Interviewer: A helix tyrosine stands out in this site on a Stage III sporulation transcriptional regulator from Bacillota. The binder is a nanobody, with residues numbered sequentially along each chain.

The target is: MKDHIWRRVVDIGNYILRYGATVRDTAKVFGVSKSTVHKDVTERLPKVNAQLALEVKKVLEVNKAERHLRGGEATRQKFRNHGPDRAEGRAGTLPPLL

The starting nanobody is: QVQLVESGGGMVQPGGSLRLSCAASGFSFSNYNMHWVRRAPGKGPEWVSTIYWITNRTYYADSVKGRFTISRDNAKNTLYLQMNSLKPEDTALYYCAKVKGPPGIGGDAEYYWGQGTQVTVSS

Predicted complex (target, then binder):
């Protein structure tokens, strides 16, 4: 039983599910390539926890769809929101949440 | 623009019940995990409960398990916290929270939260 590989795969899956993280964000956090993250959740995770794999797949699909929709909007907002204007609700740090 | 507006707080006697609401706007509510956090007088923030958007799995702090129930209505963009068997120790300002972005290594996640709704449990 290869606990080290499956632990990384499960940890990556749970991180994505918990935070709605992208493959790019997750790769940075876990110190692996984007392709490793993608392989872990699309090929390896289903073999360990099929339920978690389906849930993670849905998060990644939503992230991809939102990236497409927000691509032009994100660029526009980046330039518009460069100033100090606060257009969002309250923001701040909290203890780690589940 | 992310907005979260908590409501439903008030004064109740020990053993009483309240239902909190959180009206959400400015983001795709149904695609985010949502949280309740509270801040008691003179204390830092304390995580209370979480609901996952894909599975609707719910999680609770040990201090509230069996007494509080988190739920959501995606059609109304509203998060709820049903609080039963309230104790004086539940007195706090209650906030709903939505993650702002994933945390880095060793870092804390940042959240959006509203102004909060006060819950006071006393005789």
């Amino acid at each position: 039983m290869k606990d080290h590989i499956w632990r990384r795969v499960v940890d990556i899956g749970n991180y994505i599910l918990r935070y709605g993280a992208t493959v790019r964000d997750t790769a940075k956090v876990f110190g692996v390539s984007k392709s490793t993250v993608h392989k872990d959740v699309t090929e390896r995770l289903p073999k360990v926890n099929a339920q978690l794999a389906l849930e993670v797949k849905k998060v990644l699909e939503v992230n991809k769809a939102e990236r497409h929709l927000r691509g032009g909007e994100a660029t526009r907002q980046k330039f518009r929101n460069h100033g100090p204007d606060r257009a969002e609700g309250r923001a701040g740090t909290l203890p780690p949440l589940l | 623009q992310v907005q979260l507006v908590e409501s439903g707080g008030g004064m109740v006697q020990p053993g009483g019940s309240l239902r909190l609401s959180c009206a959400a706007s400015g983001f795709s509510f149904s695609n985010y995990n949502m949280h309740w956090v509270r801040r008691a007088p003179g204390k830092g923030p304390e995580w209370v409960s979480t609901i996952y958007w894909i599975t609707n799995r719910t999680y609770y702090a040990d201090s509230v398990k069996g007494r509080f129930t988190i739920s959501r209505d995606n059609a109304k963009n509203t998060l709820y916290l049903q609080m039963n068997s309230l104790k004086p120790e539940d007195t706090a300002l209650y906030y709903c929270a939505k993650v702002k972005g994933p945390p880095g290594i060793g870092g804390d996640a940042e959240y959006y939260w509203g102004q909060g709704t006060q819950v006071t449990v006393s005789s």

Designer: That is the target's Tyr19, which lies against the binder's CDR3 loop. Every structure and binding effect here is a computed estimate, not a measurement.

Interviewer: Taking each binder mutant against the running best, what's the likely effect of Ile54→Val + Gly101→Arg?

Designer: A predicted gain in binding, making this the running best. In CDR2, the smaller valine keeps the target's Glu55 and Lys58 and trades its Val59 for Leu17 as the pose shifts. Binder position 101 has no steady contact before or after, and neither mutation can be credited alone.

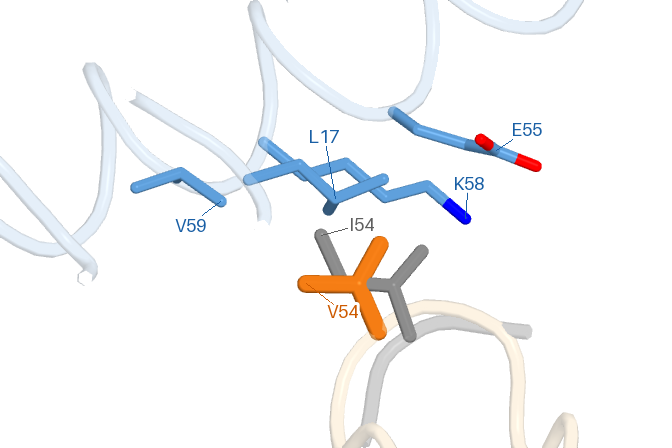
Ile54→Val, with the old side chain gray, the new one orange, and target Leu17, Glu55, Lys58 and Val59 blue. The close-ups each come from a single predicted structure, whose polar contacts are dashed; the text counts only contacts that most of the models share.

Interviewer: What does Pro102→Tyr do to affinity?

Designer: It lowers predicted affinity sharply. This CDR3 proline rests against target Tyr19 and Ala21, and the mutant cannot be placed reliably. A large aromatic ring may not fit there.

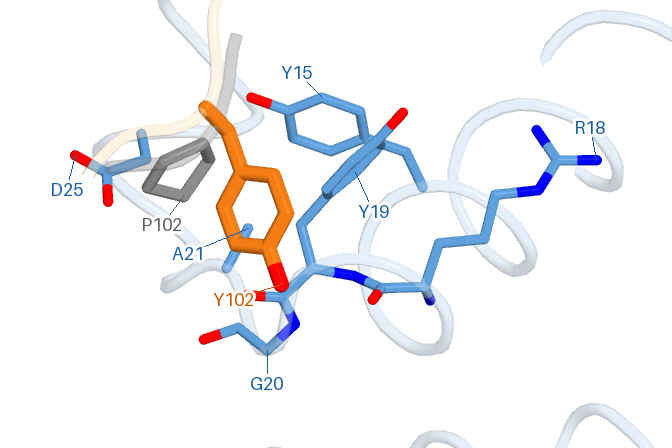
Pro102→Tyr laid onto the earlier pose, near target Tyr15, Tyr19 and Ala21.

Interviewer: Would Asn33→Val + Ile105→Pro help or hurt the interaction?

Designer: It is predicted to hurt. In CDR1, Asn33 hydrogen-bonds to the backbone of target Leu17 and Arg18, whereas valine only grazes Leu17. Proline keeps isoleucine's contact with target Val29, so I suspect the lost hydrogen bonds, though the pose also moves.

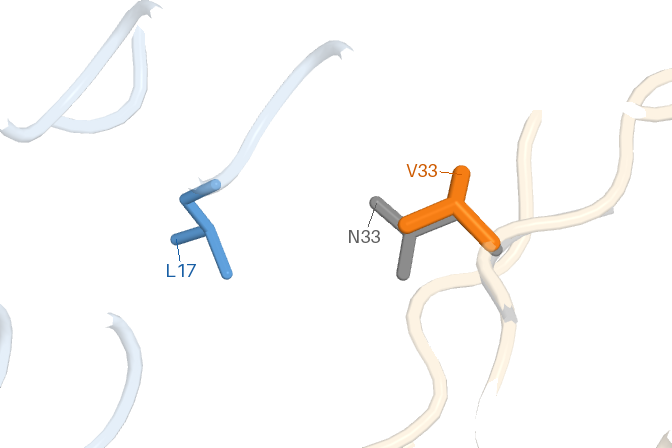
Asn33→Val beside target Leu17, with the old binder laid onto the new pose.

Interviewer: What's the likely effect of Thr55→Gly + Ala109→Ile?

Designer: A large predicted loss, with no dependable pose. Binder Thr55 touches target Glu55, and binder Ala109 touches target Tyr19. Glycine removes a side chain and isoleucine may crowd the tyrosine, so either could be responsible.

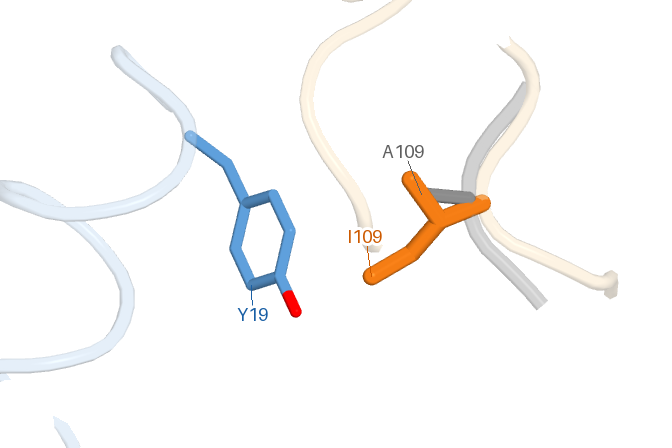
Ala109→Ile laid onto the earlier pose, beside target Tyr19.

Interviewer: What does Pro103→Tyr do to affinity?

Designer: Modelled affinity drops steeply. The proline nestles against target Tyr15 and Tyr19 while its backbone hydrogen-bonds to Tyr15. The mutant has no trustworthy placement, perhaps because the loop needs that compact, rigid ring.

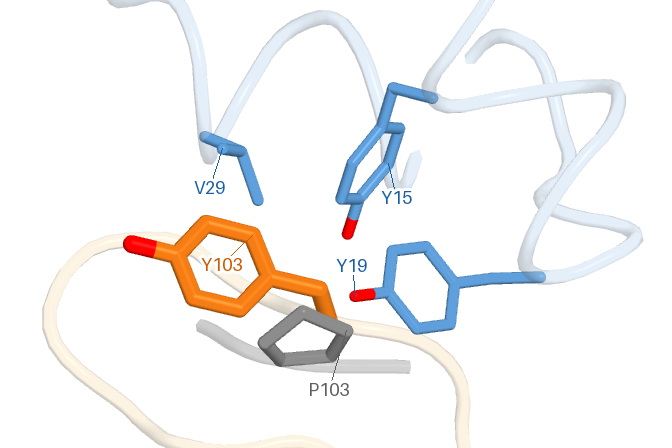
Pro103→Tyr laid onto the earlier pose, near target Tyr15, Tyr19 and Val29.

Interviewer: Would Ser28→Thr help or hurt?

Designer: It helps in the prediction and is carried forward. Both versions of this CDR1 residue only brush target Glu66. The pose shifts, but the contacts don't explain the gain.

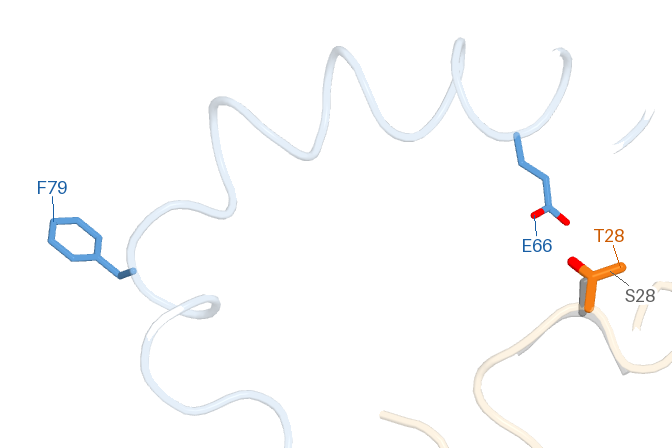
Ser28→Thr, with target Glu66 and Phe79.

Interviewer: What's the likely effect of Thr55→Ser + Val99→Ile + Ile105→Pro?

Designer: A computed gain, giving a new running best. Serine hydrogen-bonds to target Glu55, which threonine simply leaned against. In CDR3, position 99 still skims target Tyr19, and position 105 still meets target Val29. The new bond or a stiffer loop could contribute, but the effects aren't separated.

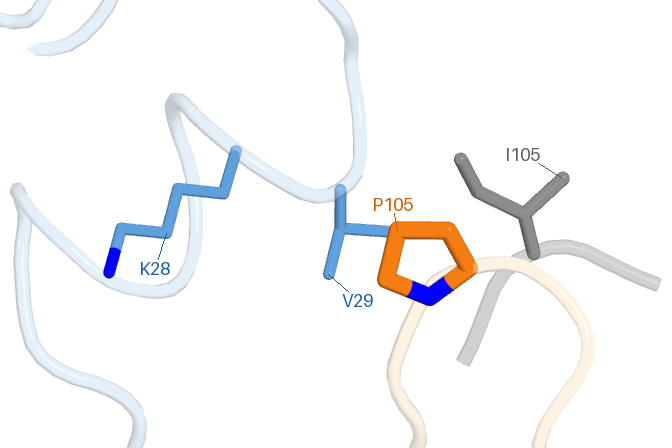
Ile105→Pro, with target Lys28 and Val29.

Interviewer: What does Tyr52→Ile + Lys100→Trp + Tyr111→Ile do to affinity?

Designer: It lowers expected affinity greatly. Binder position 52 keeps target Leu17 but loses Arg18 and Leu98, while position 111 loses target Leu97 and its backbone bond to target Gly92. The tryptophan reaches target Arg76 in a shifted pose, which apparently cannot make up for the missing tyrosines.

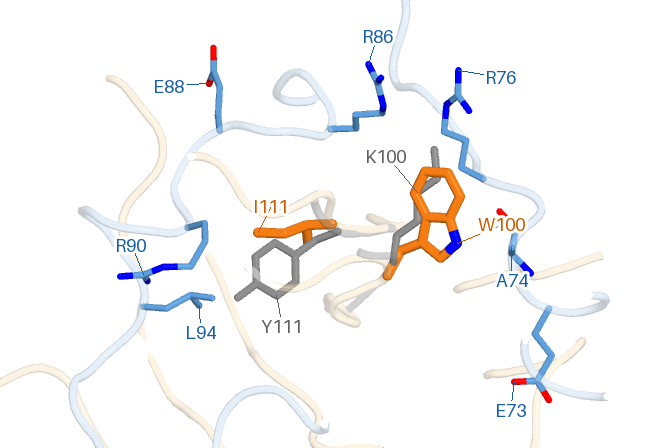
Tyr111→Ile + Lys100→Trp near target Arg76, Arg90 and Leu94, with the old binder laid onto the new pose.

Interviewer: Would Gly104→Pro help or hurt?

Designer: It is predicted to help, and joins the running best. The residue hardly reaches target Val29 either way. Elsewhere, binder Val37 and Thr50 gain contact with target Leu97 and Leu98 respectively, and binder Ala109 gains a backbone hydrogen bond with target Leu94. Replacing flexible glycine plausibly holds CDR3 in a suitable shape.

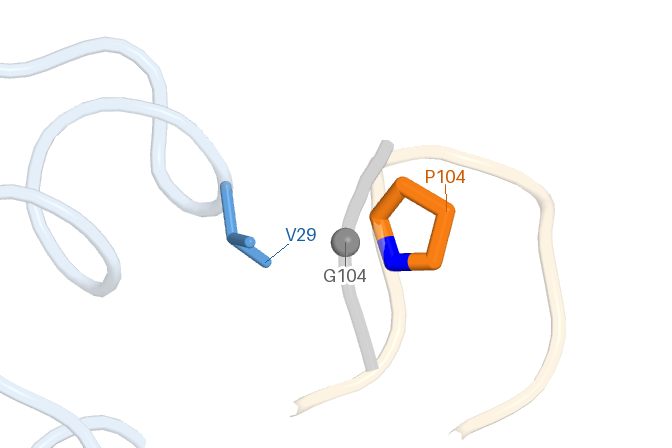
Gly104→Pro, with target Val29.

Interviewer: What's the likely effect of Pro103→Met?

Designer: A heavy loss in predicted binding, leaving the pose uncertain. Methionine is hydrophobic, but that seems insufficient beside target Tyr15 and Tyr19. As with tyrosine at this position, proline's shape and backbone restraint are probably missed.

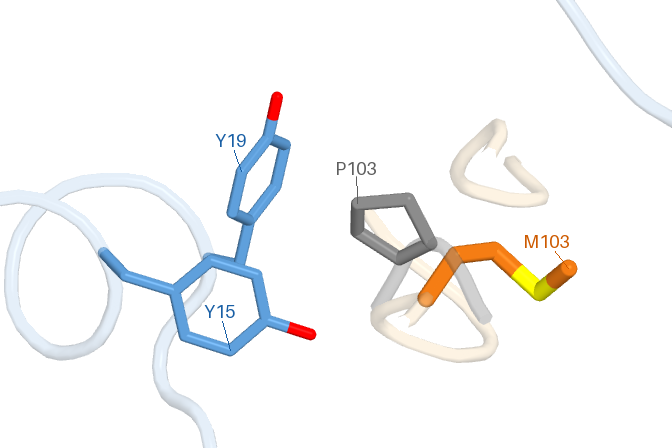
Pro103→Met laid onto the earlier pose, beside target Tyr15 and Tyr19.

Interviewer: What does Tyr32→Asn do to affinity?

Designer: It lowers computed affinity. This CDR1 tyrosine lies against target Glu66 and hydrogen-bonds to it. Asparagine, though polar, is presumably too short and makes no lasting contact. Some packing against the leucines of the target's tail also disappears.

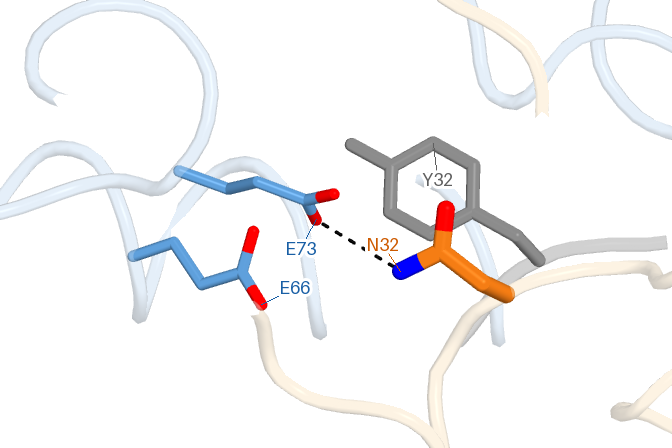
Tyr32→Asn, with target Glu66 and Glu73.

Interviewer: Would Tyr32→Leu help or hurt?

Designer: It hurts badly in the prediction. Leucine's side chain cannot hydrogen-bond, and contact with target Glu66 goes. The binder shifts, and its His35 and Val37 lose target Leu97. Together, these replacements suggest the position needs both reach and a polar tip.

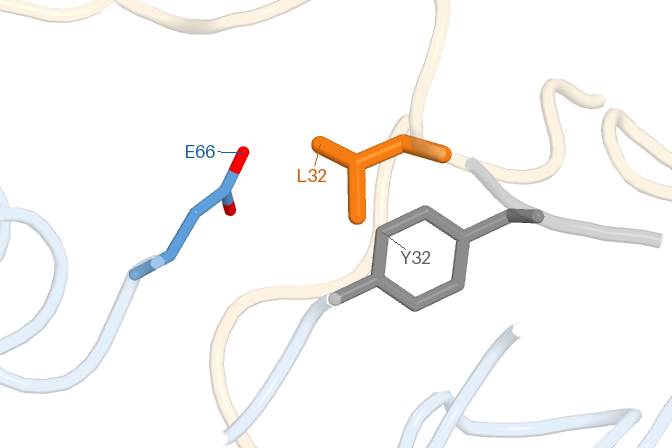
Tyr32→Leu, with target Glu66.

Interviewer: What's the likely effect of Pro102→Ala + Glu110→Asp?

Designer: A modelled loss. Alanine keeps target Tyr19 but swaps Ala21 for Tyr15, and the shorter aspartate scarcely reaches target Gly92, where glutamate rested. A looser loop or the reduced reach could account for it.

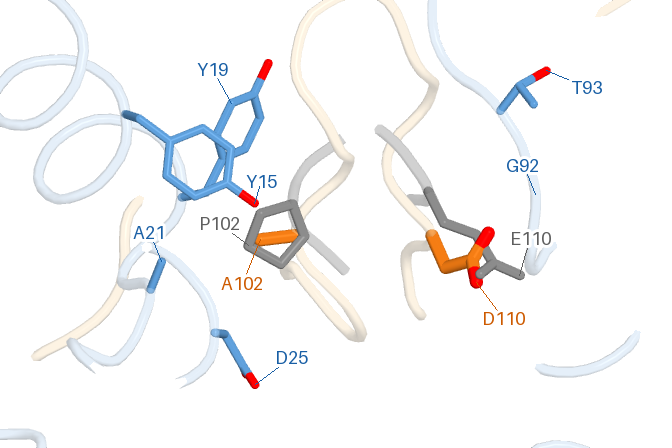
Pro102→Ala + Glu110→Asp, with target Tyr15, Tyr19, Ala21 and Gly92.

Interviewer: What does Asn33→Leu do to affinity?

Designer: Predicted affinity falls a long way, and no convincing pose emerges. Leucine is close to asparagine in size but lacks the amide that bonds to the backbone of target Leu17 and Arg18. That points to polarity, as the valine mutant did.

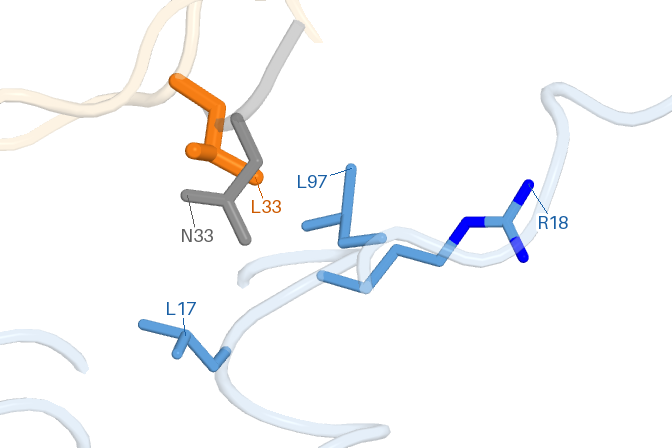
Asn33→Leu, with target Leu17, Arg18 and Leu97.

Interviewer: Would Tyr111→Phe help or hurt?

Designer: It is expected to hurt. Only a hydroxyl is removed, yet the pose moves, and this CDR3 residue keeps target Leu94 while losing Leu97 and the hydrogen bond with Gly92. That bond runs between backbones, so the hydroxyl probably supports it indirectly.

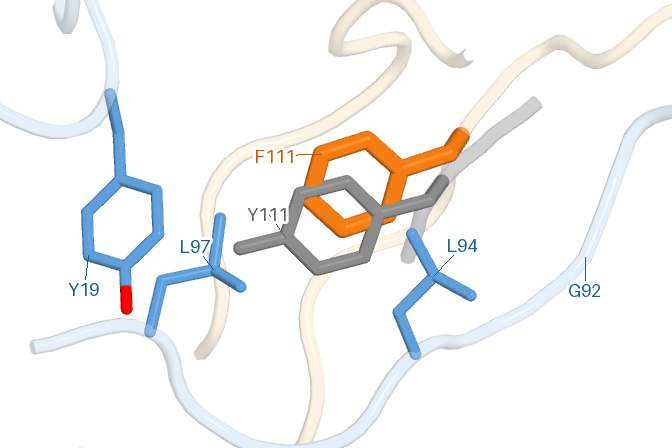
Tyr111→Phe, with target Tyr19, Gly92, Leu94 and Leu97.

Interviewer: What's the likely effect of Asn31→Asp + Pro105→Gly + Tyr111→Gly?

Designer: A large predicted loss, without a credible placement. Aspartate puts a charge where asparagine met target Val62. The glycines remove the side chains facing target Val29, Leu94 and Leu97, and may slacken CDR3. No single mutation can be blamed.

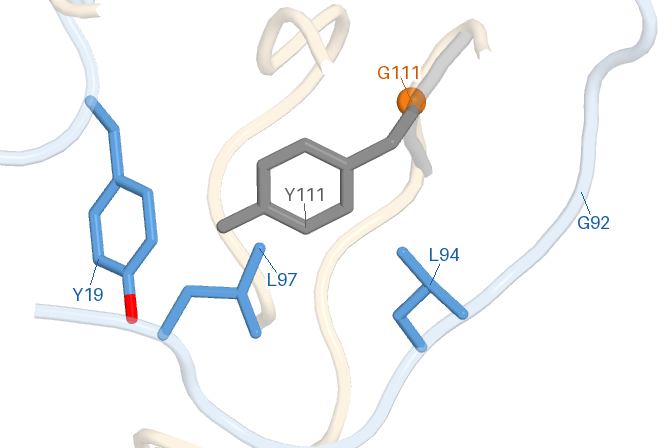
Tyr111→Gly laid onto the earlier pose, near target Tyr19, Gly92, Leu94 and Leu97.

Interviewer: What does Asn33→Trp + Tyr52→Met + Asp108→Tyr do to affinity?

Designer: It lowers modelled affinity severely, and the binder sits differently. Tryptophan bonds to the backbone of target Leu17 but not Arg18, methionine loses target Leu98, and binder position 108 moves from target Thr93 to Arg90. The new contacts apparently don't replace the old arrangement.

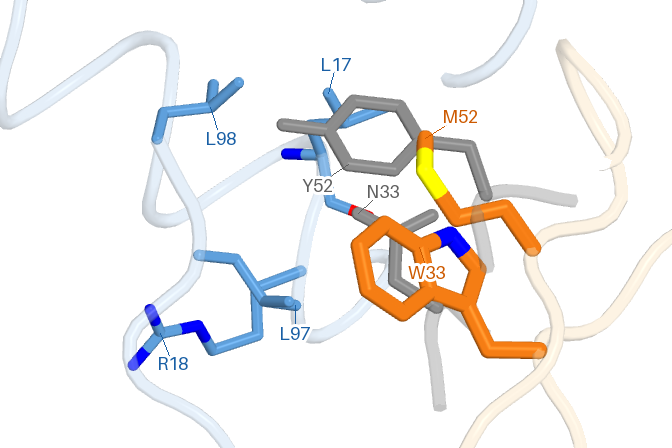
Asn33→Trp + Tyr52→Met, with target Leu17, Arg18, Leu97 and Leu98.

Interviewer: Which design ranks highest overall?

Designer: The one carrying Ser28→Thr + Ile54→Val + Thr55→Ser + Val99→Ile + Gly101→Arg + Gly104→Pro + Ile105→Pro. It is predicted to bind far better than the start, with a confidently modelled interface.

Its sequence is: QVQLVESGGGMVQPGGSLRLSCAASGFTFSNYNMHWVRRAPGKGPEWVSTIYWVSNRTYYADSVKGRFTISRDNAKNTLYLQMNSLKPEDTALYYCAKIKRPPPPGGDAEYYWGQGTQVTVSS

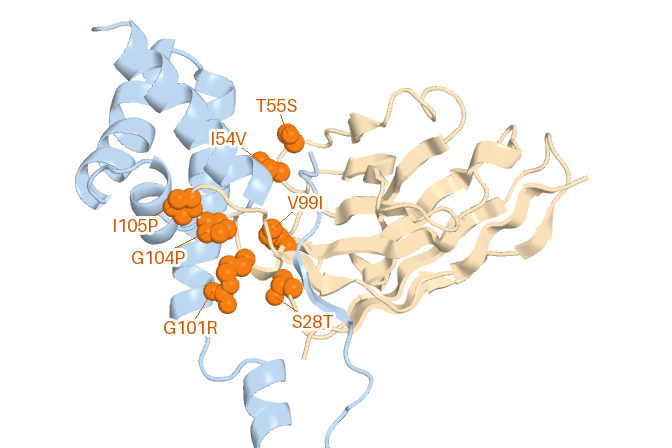
The final complex, with the target pale blue, the binder pale orange, and side chains that differ from the start as orange spheres.

Interviewer: So what does this target want from a binder?

Designer: The predictions favor compact, rigid prolines at binder positions 102 to 105, facing target Tyr15, Tyr19, Ala21 and Val29. They also favor well-placed polar groups: binder Asn33 for the backbone of target Leu17 and Arg18, binder Tyr32 for target Glu66, and binder Ser55 and Arg57 for target Glu55.

Along the target's tail, binder Tyr111 and Trp113 pair backbone to backbone with target Gly92 and Arg90. Binder Trp47, Tyr52 and Tyr111 supply aromatic surface for target Leu94, Leu97 and Leu98. For Trp47, Arg57 and Trp113, the evidence is contacts alone.

On the binder, the predictions argue against bulky replacements at 102 or 103, hydrophobic ones at 33, shorter side chains at 32, and trimming Tyr111, even by its hydroxyl.